The target is a YrhK domain-containing protein from Paenibacillus.

Target sequence: MKVYNKHYIKACESFLYMTTDDIIARQLRSENRLLVNEYLVKIGTLVFMGAFFLTSNLVVPSELSFIRWSLSEIIIYIGLLYFASRSSKRCRAFSDAAEIMLQFDTEEARRTYFDEKLRHQL

Starting nanobody, numbered sequentially along its chain: DVQLVESGGGLVQPGGSLRLSCAASGFTISDAAMSWFRQAPGKEREFIGAILSRSGSIYYADSEKGRFTISRDNSKNTLYLQMNSLRPEDTAVYYCAARIRRGYSYEDYFKYWGQGTLVTVSS

Structure prediction before any mutation:
């Protein structure tokens, strides 16, 4: 028996009480957030590389200042990666849940799938 | 013009294996959630499993997971259902379906069905 992600199970449960159009809307929001997170990481990486280059070559008057600025840049970048990773994990689970729930045409079919497959993992 | 054409159905003996194909045209299969359903005579359509467009994750209904395998070949734009250890109760018309995403609006979401292919499992 497959053990499902808690975010996926919770998303499926929330979709049991939604219309097909509402589920589609939630899926589109989750997918848009995934895109935003992807661009946030790409742009943030370019900004980090630029900032680190400047710290290494042009801006810093001393070795101590270099260490302080370099650590600050690294900490901020790692924070960005952590935020985007957490956000993307939730959004992927929501999008996967929406895609599965949309395979069923009726609320009854969705409830049956959830009751048989997922409810016992709550 | 979206079209799904199932093939590979036929007569097979219990315990046998069969591979169904669903050839897609009018869209790229990797941009869609693709799924398999079946409908036995006099029964409601039953979900078999799906392969998701974004994650590529595969989800199966109950016990079919142990006997059935879903895959896709993006170069041939074709979805597959490998069925092993077939039983007489697997006799049904098998359908593939697609839910295509074409934009960021509600009106771009569609659901399409193939014509079905008959699988008969009997001695």
């Amino acid at each position: 028996m497959k053990v499902y992600n808690k975010h996926y199970i919770k998303a499926c449960e929330s979709f049991l009480y939604m219309t097909t159009d509402d589920i589609i809307a939630r899926q589109l929001r989750s997918e848009n957030r995934l895109l935003v997170n992807e661009y946030l990481v790409k742009i943030g990486t370019l900004v980090f590389m630029g900032a680190f280059f400047l710290t290494s070559n042009l801006v810093v008057p001393s070795e101590l200042s270099f260490i302080r600025w370099s650590l600050s840049e690294i900490i901020i970048y790692i924070g960005l990666l952590y935020f985007a990773s957490r956000s993307s994990k939730r959004c992927r689970a929501f999008s996967d849940a929406a895609e599965i729930m949309l395979q069923f045409d009726t609320e009854e079919a969705r409830r049956t799938y959830f009751d048989e497959k997922l409810r016992h993992q709550l | 013009d979206v079209q799904l054409v199932e093939s590979g159905g036929g007569l097979v003996q219990p315990g046998g294996s069969l591979r169904l194909s669903c050839a897609a045209s009018g869209f790229t299969i990797s941009d869609a959630a693709m799924s398999w359903f079946r409908q036995a005579p006099g029964k409601e359509r039953e979900f078999i499993g799906a392969i998701l467009s974004r994650s590529g994750s595969i989800y199966y209904a109950d016990s079919e997971k142990g006997r059935f395998t879903i895959s896709r070949d993006n170069s041939k734009n074709t979805l597959y259902l490998q069925m092993n250890s077939l039983r007489p109760e697997d006799t049904a018309v098998y359908y593939c379906a697609a839910r295509i995403r074409r934009g960021y609006s509600y009106e771009d979401y569609f659901k399409y069905w193939g014509q079905g292919t008959l699988v008969t499992v009997s001695s």

All structures and binding changes described here are computed predictions, not experimental observations.

## Variant 1: two tyrosines

What happens when the binder's CDR3 loop takes Tyr104Trp and Tyr109Ser?

Prediction: This variant is predicted to bind better and becomes the working design. Tyr104 rested on target Leu35, whereas tryptophan grazes Leu28. Ser109 keeps the contact with target Ile24 but loses Leu102. These thinner contacts do not explain the gain.

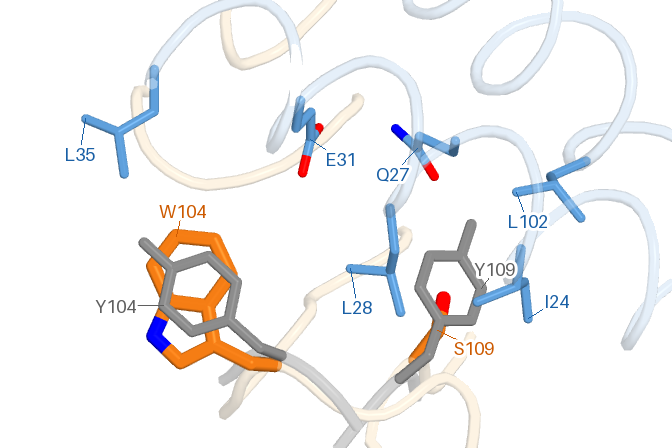
Tyr104Trp and Tyr109Ser, with old side chains gray and new ones orange, near target Ile24, Leu28, Leu35 and Leu102 in blue. Here and below, any dashes link polar atoms that lie close in one sampled model; the description keeps to bonds found in a majority of the models.

## Variant 2: positions 35 and 106

How do Ser35Phe and Tyr106Arg fare?

Prediction: Tighter binding is predicted, and both are carried forward. Phe35 lies against target Gln103 without serine's hydrogen bond. Tyr106 touched target Asp21 and Ile24, while arginine meets Thr20 and forms a salt bridge with Asp21. That charge pairing may help, but the binder also shifts and rearranges other bonds.

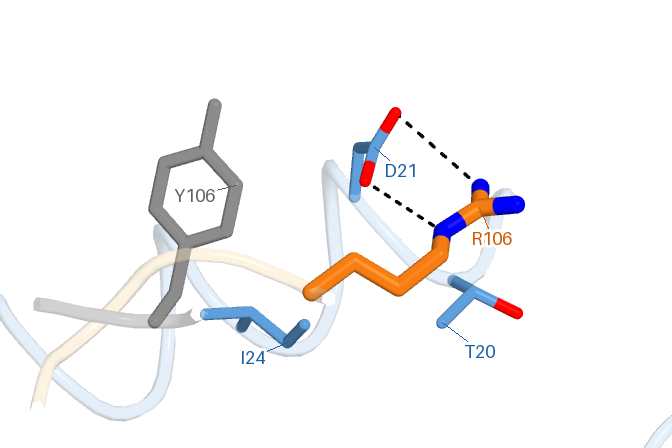
Tyr106Arg near target Thr20, Asp21 and Ile24, with the old binder overlaid on the new pose.

## Variant 3: positions 59 and 99

What would you expect from Tyr59Met with Arg99Tyr?

Prediction: The pair is predicted to bind far worse and is dropped. Tyr59 lay against target Tyr4 and Tyr8 and hydrogen-bonded to Asp96. Arg99 paired with target Glu99 and bonded to Leu102's backbone. Either loss could matter, but the variant cannot be placed reliably, so its contacts are unknown.

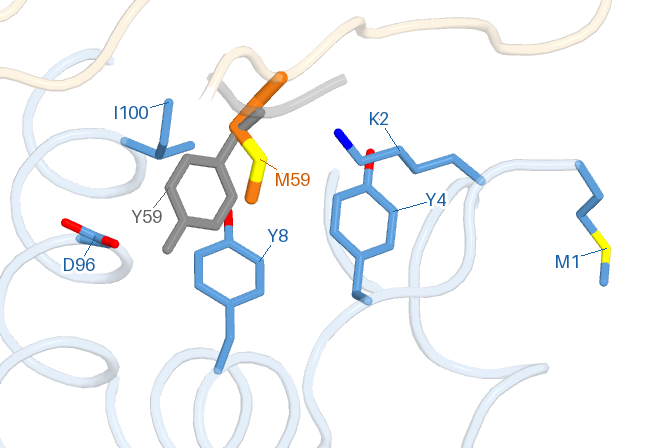
Tyr59Met beside target Tyr4, Tyr8, Asp96 and Ile100.

## Variant 4: across three loops

Where do Phe35Ser, Leu52Ile, Trp104Tyr and Arg106Tyr lead?

Prediction: This combination is predicted to bind more weakly, so the working design stands. Trp104 had settled across target Ile24, Gln27, Leu28 and Glu31, but in a shifted pose tyrosine meets Asn32. Tyr106 covers much of the vacated patch, forfeiting the salt bridge to target Asp21. Ser35 regains its bond to target Gln103, and position 52 trades target Asp96 for Ile100. The lost indole ring and charge pair are plausible costs.

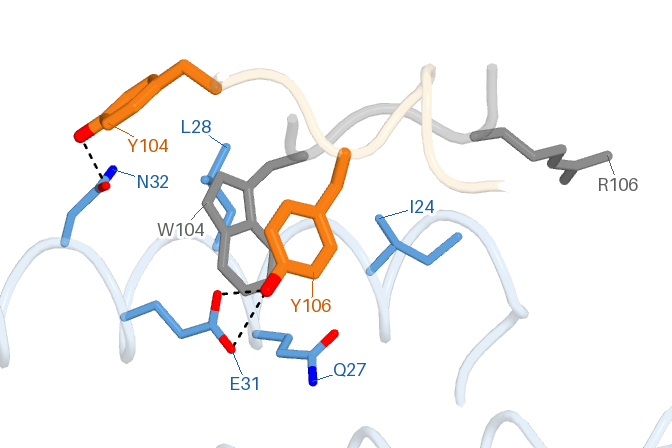
Arg106Tyr and Trp104Tyr near target Ile24, Gln27, Leu28 and Asn32, with the old binder overlaid on the new pose.

## Variant 5: positions 35 and 101

Do Phe35Leu and Arg101Thr help or hurt?

Prediction: Much weaker binding is predicted, and neither is kept. Phe35 leaned on target Gln103, and Arg101 hydrogen-bonded to target Gln27. Smaller side chains may fall short of these partners, though no dependable pose emerges to confirm it.

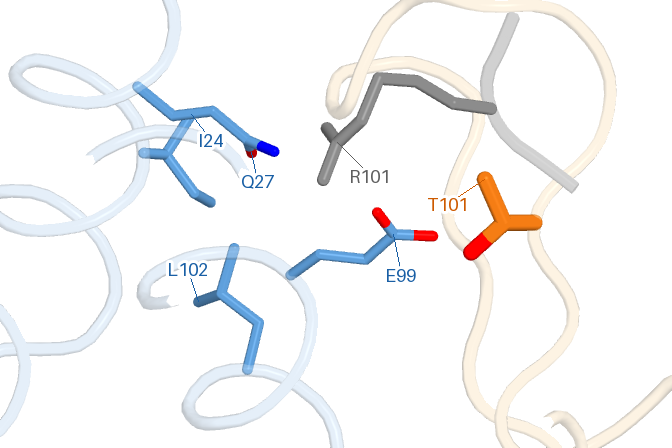
Arg101Thr with target Ile24, Gln27, Glu99 and Leu102.

## Variant 6: moving arginines

What follows from Arg54Ser, Arg101Phe, Trp104Arg and Arg106Ser?

Prediction: The variant is predicted to bind far worse and is set aside. Binder Arg54 had no consistent partner, but the other three engaged the target's helical stretch from Thr20 to Glu31. Changing them together may undo that fit, although the new arrangement is unresolved.

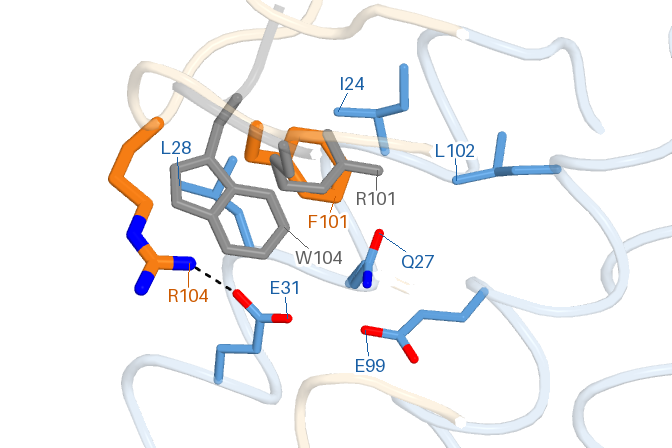
Trp104Arg and Arg101Phe near target Ile24, Gln27, Leu28 and Glu31.

## Variant 7: smaller CDR2 side chains

How does the binder respond to Leu52Ala and Ile58Thr?

Prediction: It is predicted to bind more tightly, and both substitutions stay. Ala52 still touches target Asp96 but releases Glu99, which now hydrogen-bonds to binder Ser53, perhaps because there is more room. Ile58 only brushed target Met1 and Lys2, whereas threonine bonds to Lys2 through both backbone and hydroxyl. Binder Arg99 loses its salt bridge along the way.

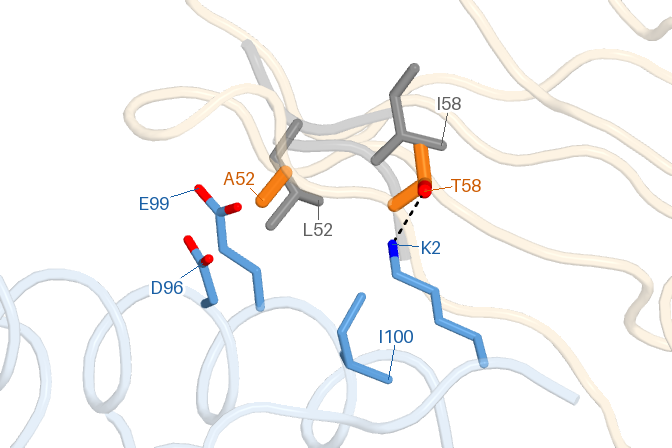
Leu52Ala and Ile58Thr with target Lys2, Asp96, Glu99 and Ile100.

## Variant 8: positions 58 and 104

What if Thr58Ile and Trp104Tyr restore two starting residues?

Prediction: Predicted binding is far worse, so threonine and tryptophan remain. Ile58 keeps the backbone bond to target Lys2 but has no hydroxyl to offer. Tyr104 leaves the target patch around Gln27 and Leu28 for Leu35. As in variant 4, tyrosine seems a poor stand-in for the broader indole.

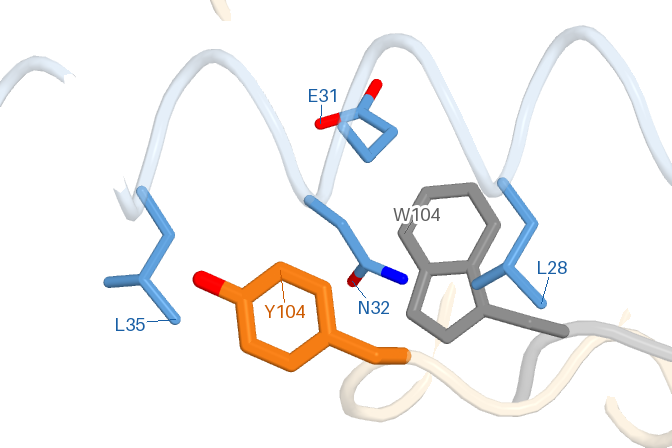
Trp104Tyr near target Leu28, Glu31, Asn32 and Leu35, with the old binder overlaid on the new pose.

## Variant 9: CDR2 and position 111

What comes of Ala52Asp, Ser57Tyr, Tyr59His and Lys111Asn?

Prediction: This set is predicted to bind much more weakly and is discarded. Binder positions 52, 57 and 59 all bordered target Asp96, while Lys111 skimmed target Gln103. An added aspartate could repel Asp96, but without a trustworthy pose that is conjecture.

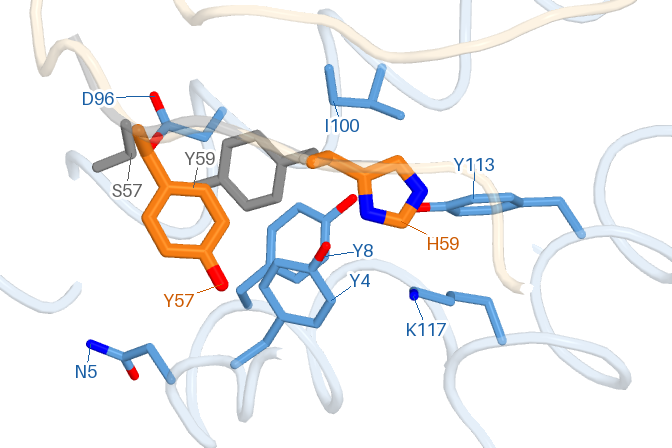
Tyr59His and Ser57Tyr overlaid on the earlier pose, near target Tyr4, Tyr8, Asp96 and Ile100.

## Variant 10: positions 59 and 101

And Tyr59Ala together with Arg101Ile?

Prediction: Far worse binding is predicted, leaving the working design unchanged. Alanine lacks the ring that fitted among target Tyr4, Tyr8, Asp96 and Ile100, and isoleucine replaces an arginine resting on target Ile24. The variant's placement is uncertain, and the two effects cannot be separated.

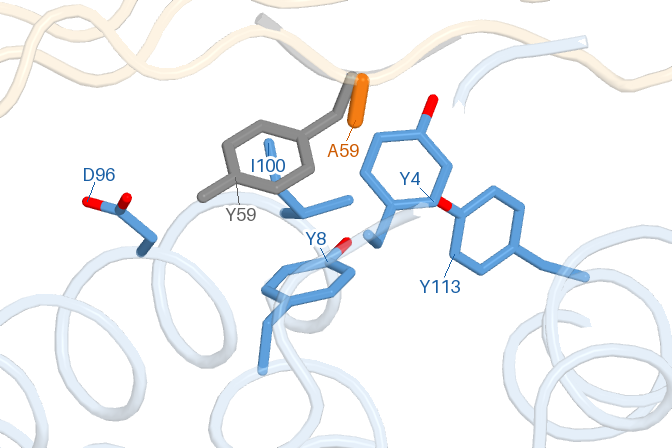
Tyr59Ala overlaid on the earlier pose, beside target Tyr4, Tyr8, Asp96 and Ile100.

## Variant 11: aromatics and serines

Which way do Phe35Arg, Ser57Ala, Tyr59Phe and Ser105Leu move things?

Prediction: The result is predicted to bind far worse and is not retained. Phe59 preserves a ring but cannot make tyrosine's hydrogen bond to target Asp96. Arg35 brings charge where phenylalanine met target Gln103, while the serines only grazed target Asp96 and Ile24. No convincing complex is modelled, so the cause stays open.

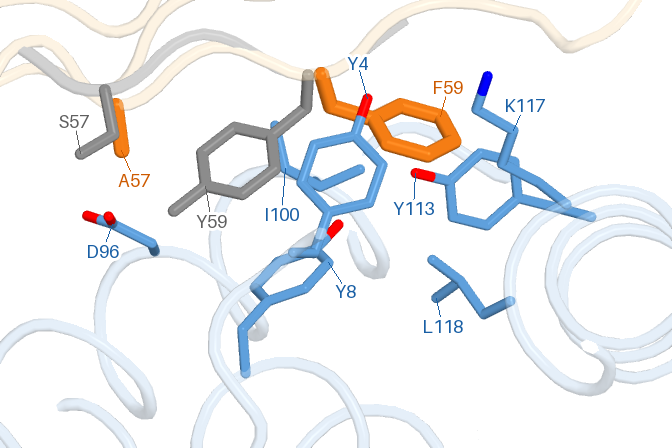
Tyr59Phe and Ser57Ala overlaid on the earlier pose, near target Tyr4, Tyr8, Asp96 and Ile100.

## Variant 12: CDR1 and CDR3

What about Phe35Ser, Arg106Asn, Ser109Tyr and Lys111Arg?

Prediction: This variant is predicted to bind better and takes over as the working design. Where Lys111 hardly reached target Gln103, arginine bonds to the backbone of Leu102 and Gln103 and pairs with Asp105, as suits its branched, charged tip. Ser35 hydrogen-bonds to target Gln103 in place of ring packing, and Tyr109, unlike serine, reaches target Leu102. Together these apparently outweigh position 106's lost salt bridge to target Asp21.

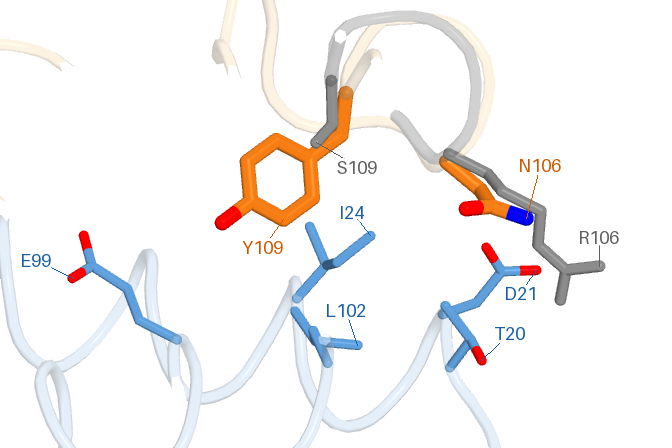
Arg106Asn and Ser109Tyr with target Thr20, Asp21, Ile24 and Leu102.

## Variant 13: two isoleucines

How do Trp104Ile and Arg111Ile compare?

Prediction: They are predicted to weaken binding greatly, and neither stays. Ile104 merely brushes target Leu28, where tryptophan covered Gln27, Leu28 and Glu31. Nonpolar Ile111 loses arginine's bonds to target Leu102, Gln103 and Asp105. New contacts from binder Arg101 and Asn106 seem unable to compensate.

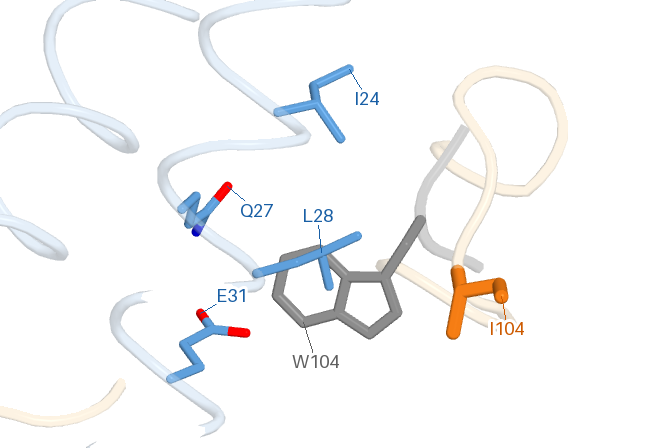
Trp104Ile beside target Ile24, Gln27, Leu28 and Glu31.

## Variant 14: positions 52 and 106

What is the effect of Ala52Pro and Asn106Arg?

Prediction: The variant is predicted to bind about equally well, and the working design stays. Pro52 extends alanine's contact with target Asp96 to Glu99 and Ile100. Arg106 replaces asparagine's glancing contact with a salt bridge to target Asp21. Why these additions bring no net gain is unclear.

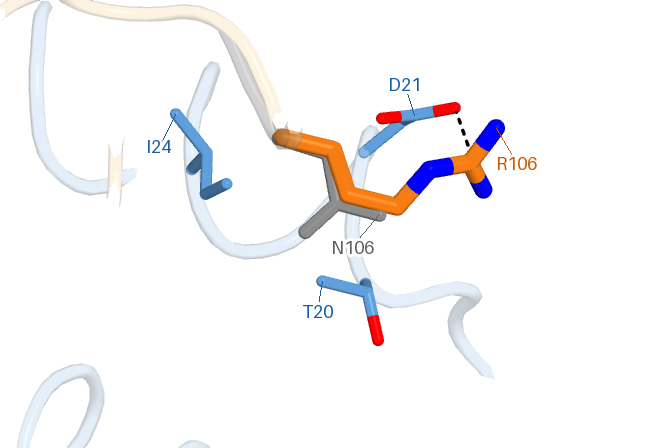
Asn106Arg near target Thr20, Asp21 and Ile24.

## Variant 15: positions 106 and 111

What do Asn106Tyr and Arg111Gln bring?

Prediction: Weaker binding is predicted, so both are left behind. Tyr106 sits more fully on target Thr20 and Ile24, but Gln111 only skims target Gln103. Shorter and neutral, it loses arginine's backbone bonds and salt bridge, which is the likelier cost.

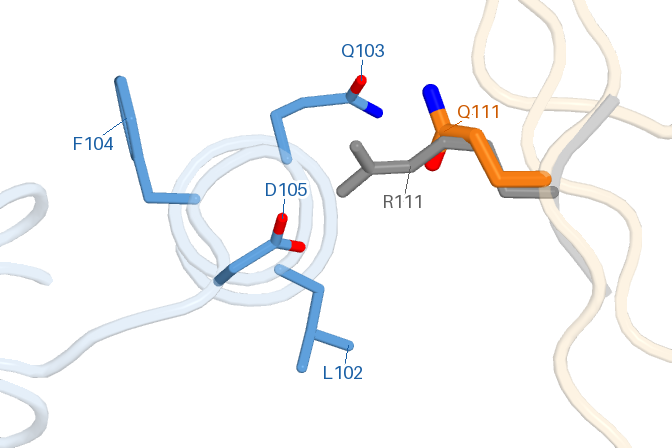
Arg111Gln beside target Leu102, Gln103, Phe104 and Asp105.

## Variant 16: positions 55 and 101

How would you judge Ser55Asp with Arg101Gly?

Prediction: The pair is predicted to bind far worse and is not adopted. Ser55 hydrogen-bonded to target Asp96, which aspartate may repel, and glycine removes the side chain that bonded to target Gln27. The modelled pose is too uncertain to test either idea.

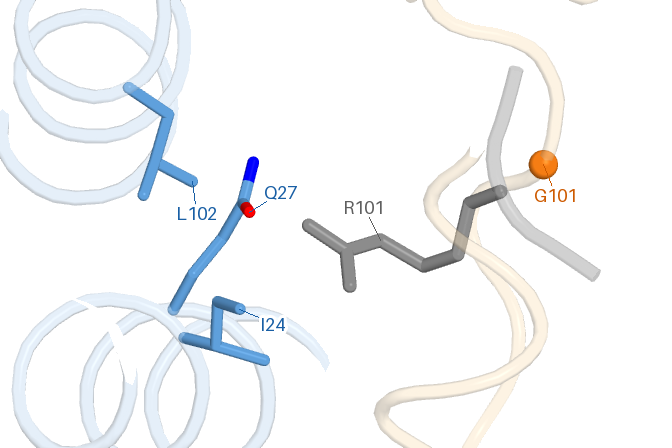
Arg101Gly near target Ile24, Gln27 and Leu102.

## Variant 17: positions 59 and 109

What happens with Tyr59Arg and Tyr109His?

Prediction: Binding is predicted to be much weaker, and the working design holds. Tyr59 nestled among target Tyr4, Tyr8 and Ile100 while bonding to Asp96, and Tyr109 covered target Leu102. More polar replacements may suit these surfaces poorly, though their contacts cannot be assigned.

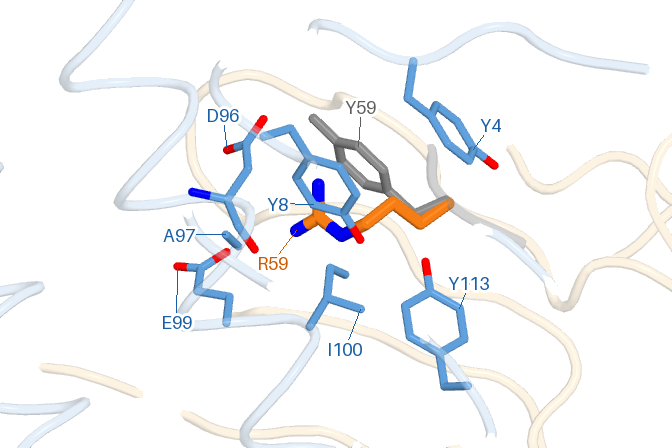
Tyr59Arg overlaid on the earlier pose, near target Tyr4, Tyr8, Asp96 and Ile100.

## What this target wants

The best design overall is variant 12, predicted to bind far better than the start. Its net substitutions are Leu52Ala, Ile58Thr, Tyr104Trp, Tyr106Asn and Lys111Arg.

Final sequence: DVQLVESGGGLVQPGGSLRLSCAASGFTISDAAMSWFRQAPGKEREFIGAIASRSGSTYYADSEKGRFTISRDNSKNTLYLQMNSLRPEDTAVYYCAARIRRGWSNEDYFRYWGQGTLVTVSS

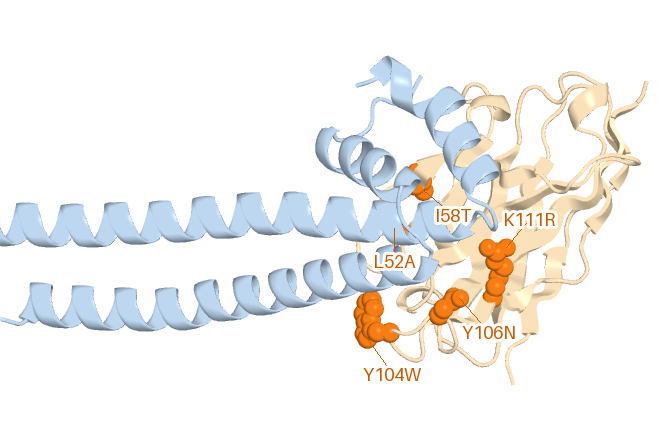
The final complex, with the target pale blue, the binder pale orange and side chains that differ from the start as orange spheres.

Every variant combines substitutions, so preferences at single positions are inferences. In the binder's CDR3, the predictions favor a broad tryptophan at 104 over target Gln27, Leu28 and Glu31, and an arginine at 111 reaching target Asp105 and the nearby backbone. They also favor keeping Arg101 near target Gln27, and Arg99 and Tyr109 beside target Leu102.

In CDR2, they favor Tyr59, with its ring against target Tyr4, Tyr8 and Ile100 and its hydroxyl on Asp96. The binder's small hydroxyl-bearing Ser53, Ser55 and Thr58 suit target Glu99, Asp96 and Lys2, respectively. Binder positions 35, 52 and 106 each accommodate more than one residue.

The predictions argue against acidic residues facing target Asp96, a smaller side chain at binder position 104, and a neutral one at 111. Above all, they favor leaving binder Tyr59 and Arg101 alone, since every variant replacing either is predicted to bind far worse.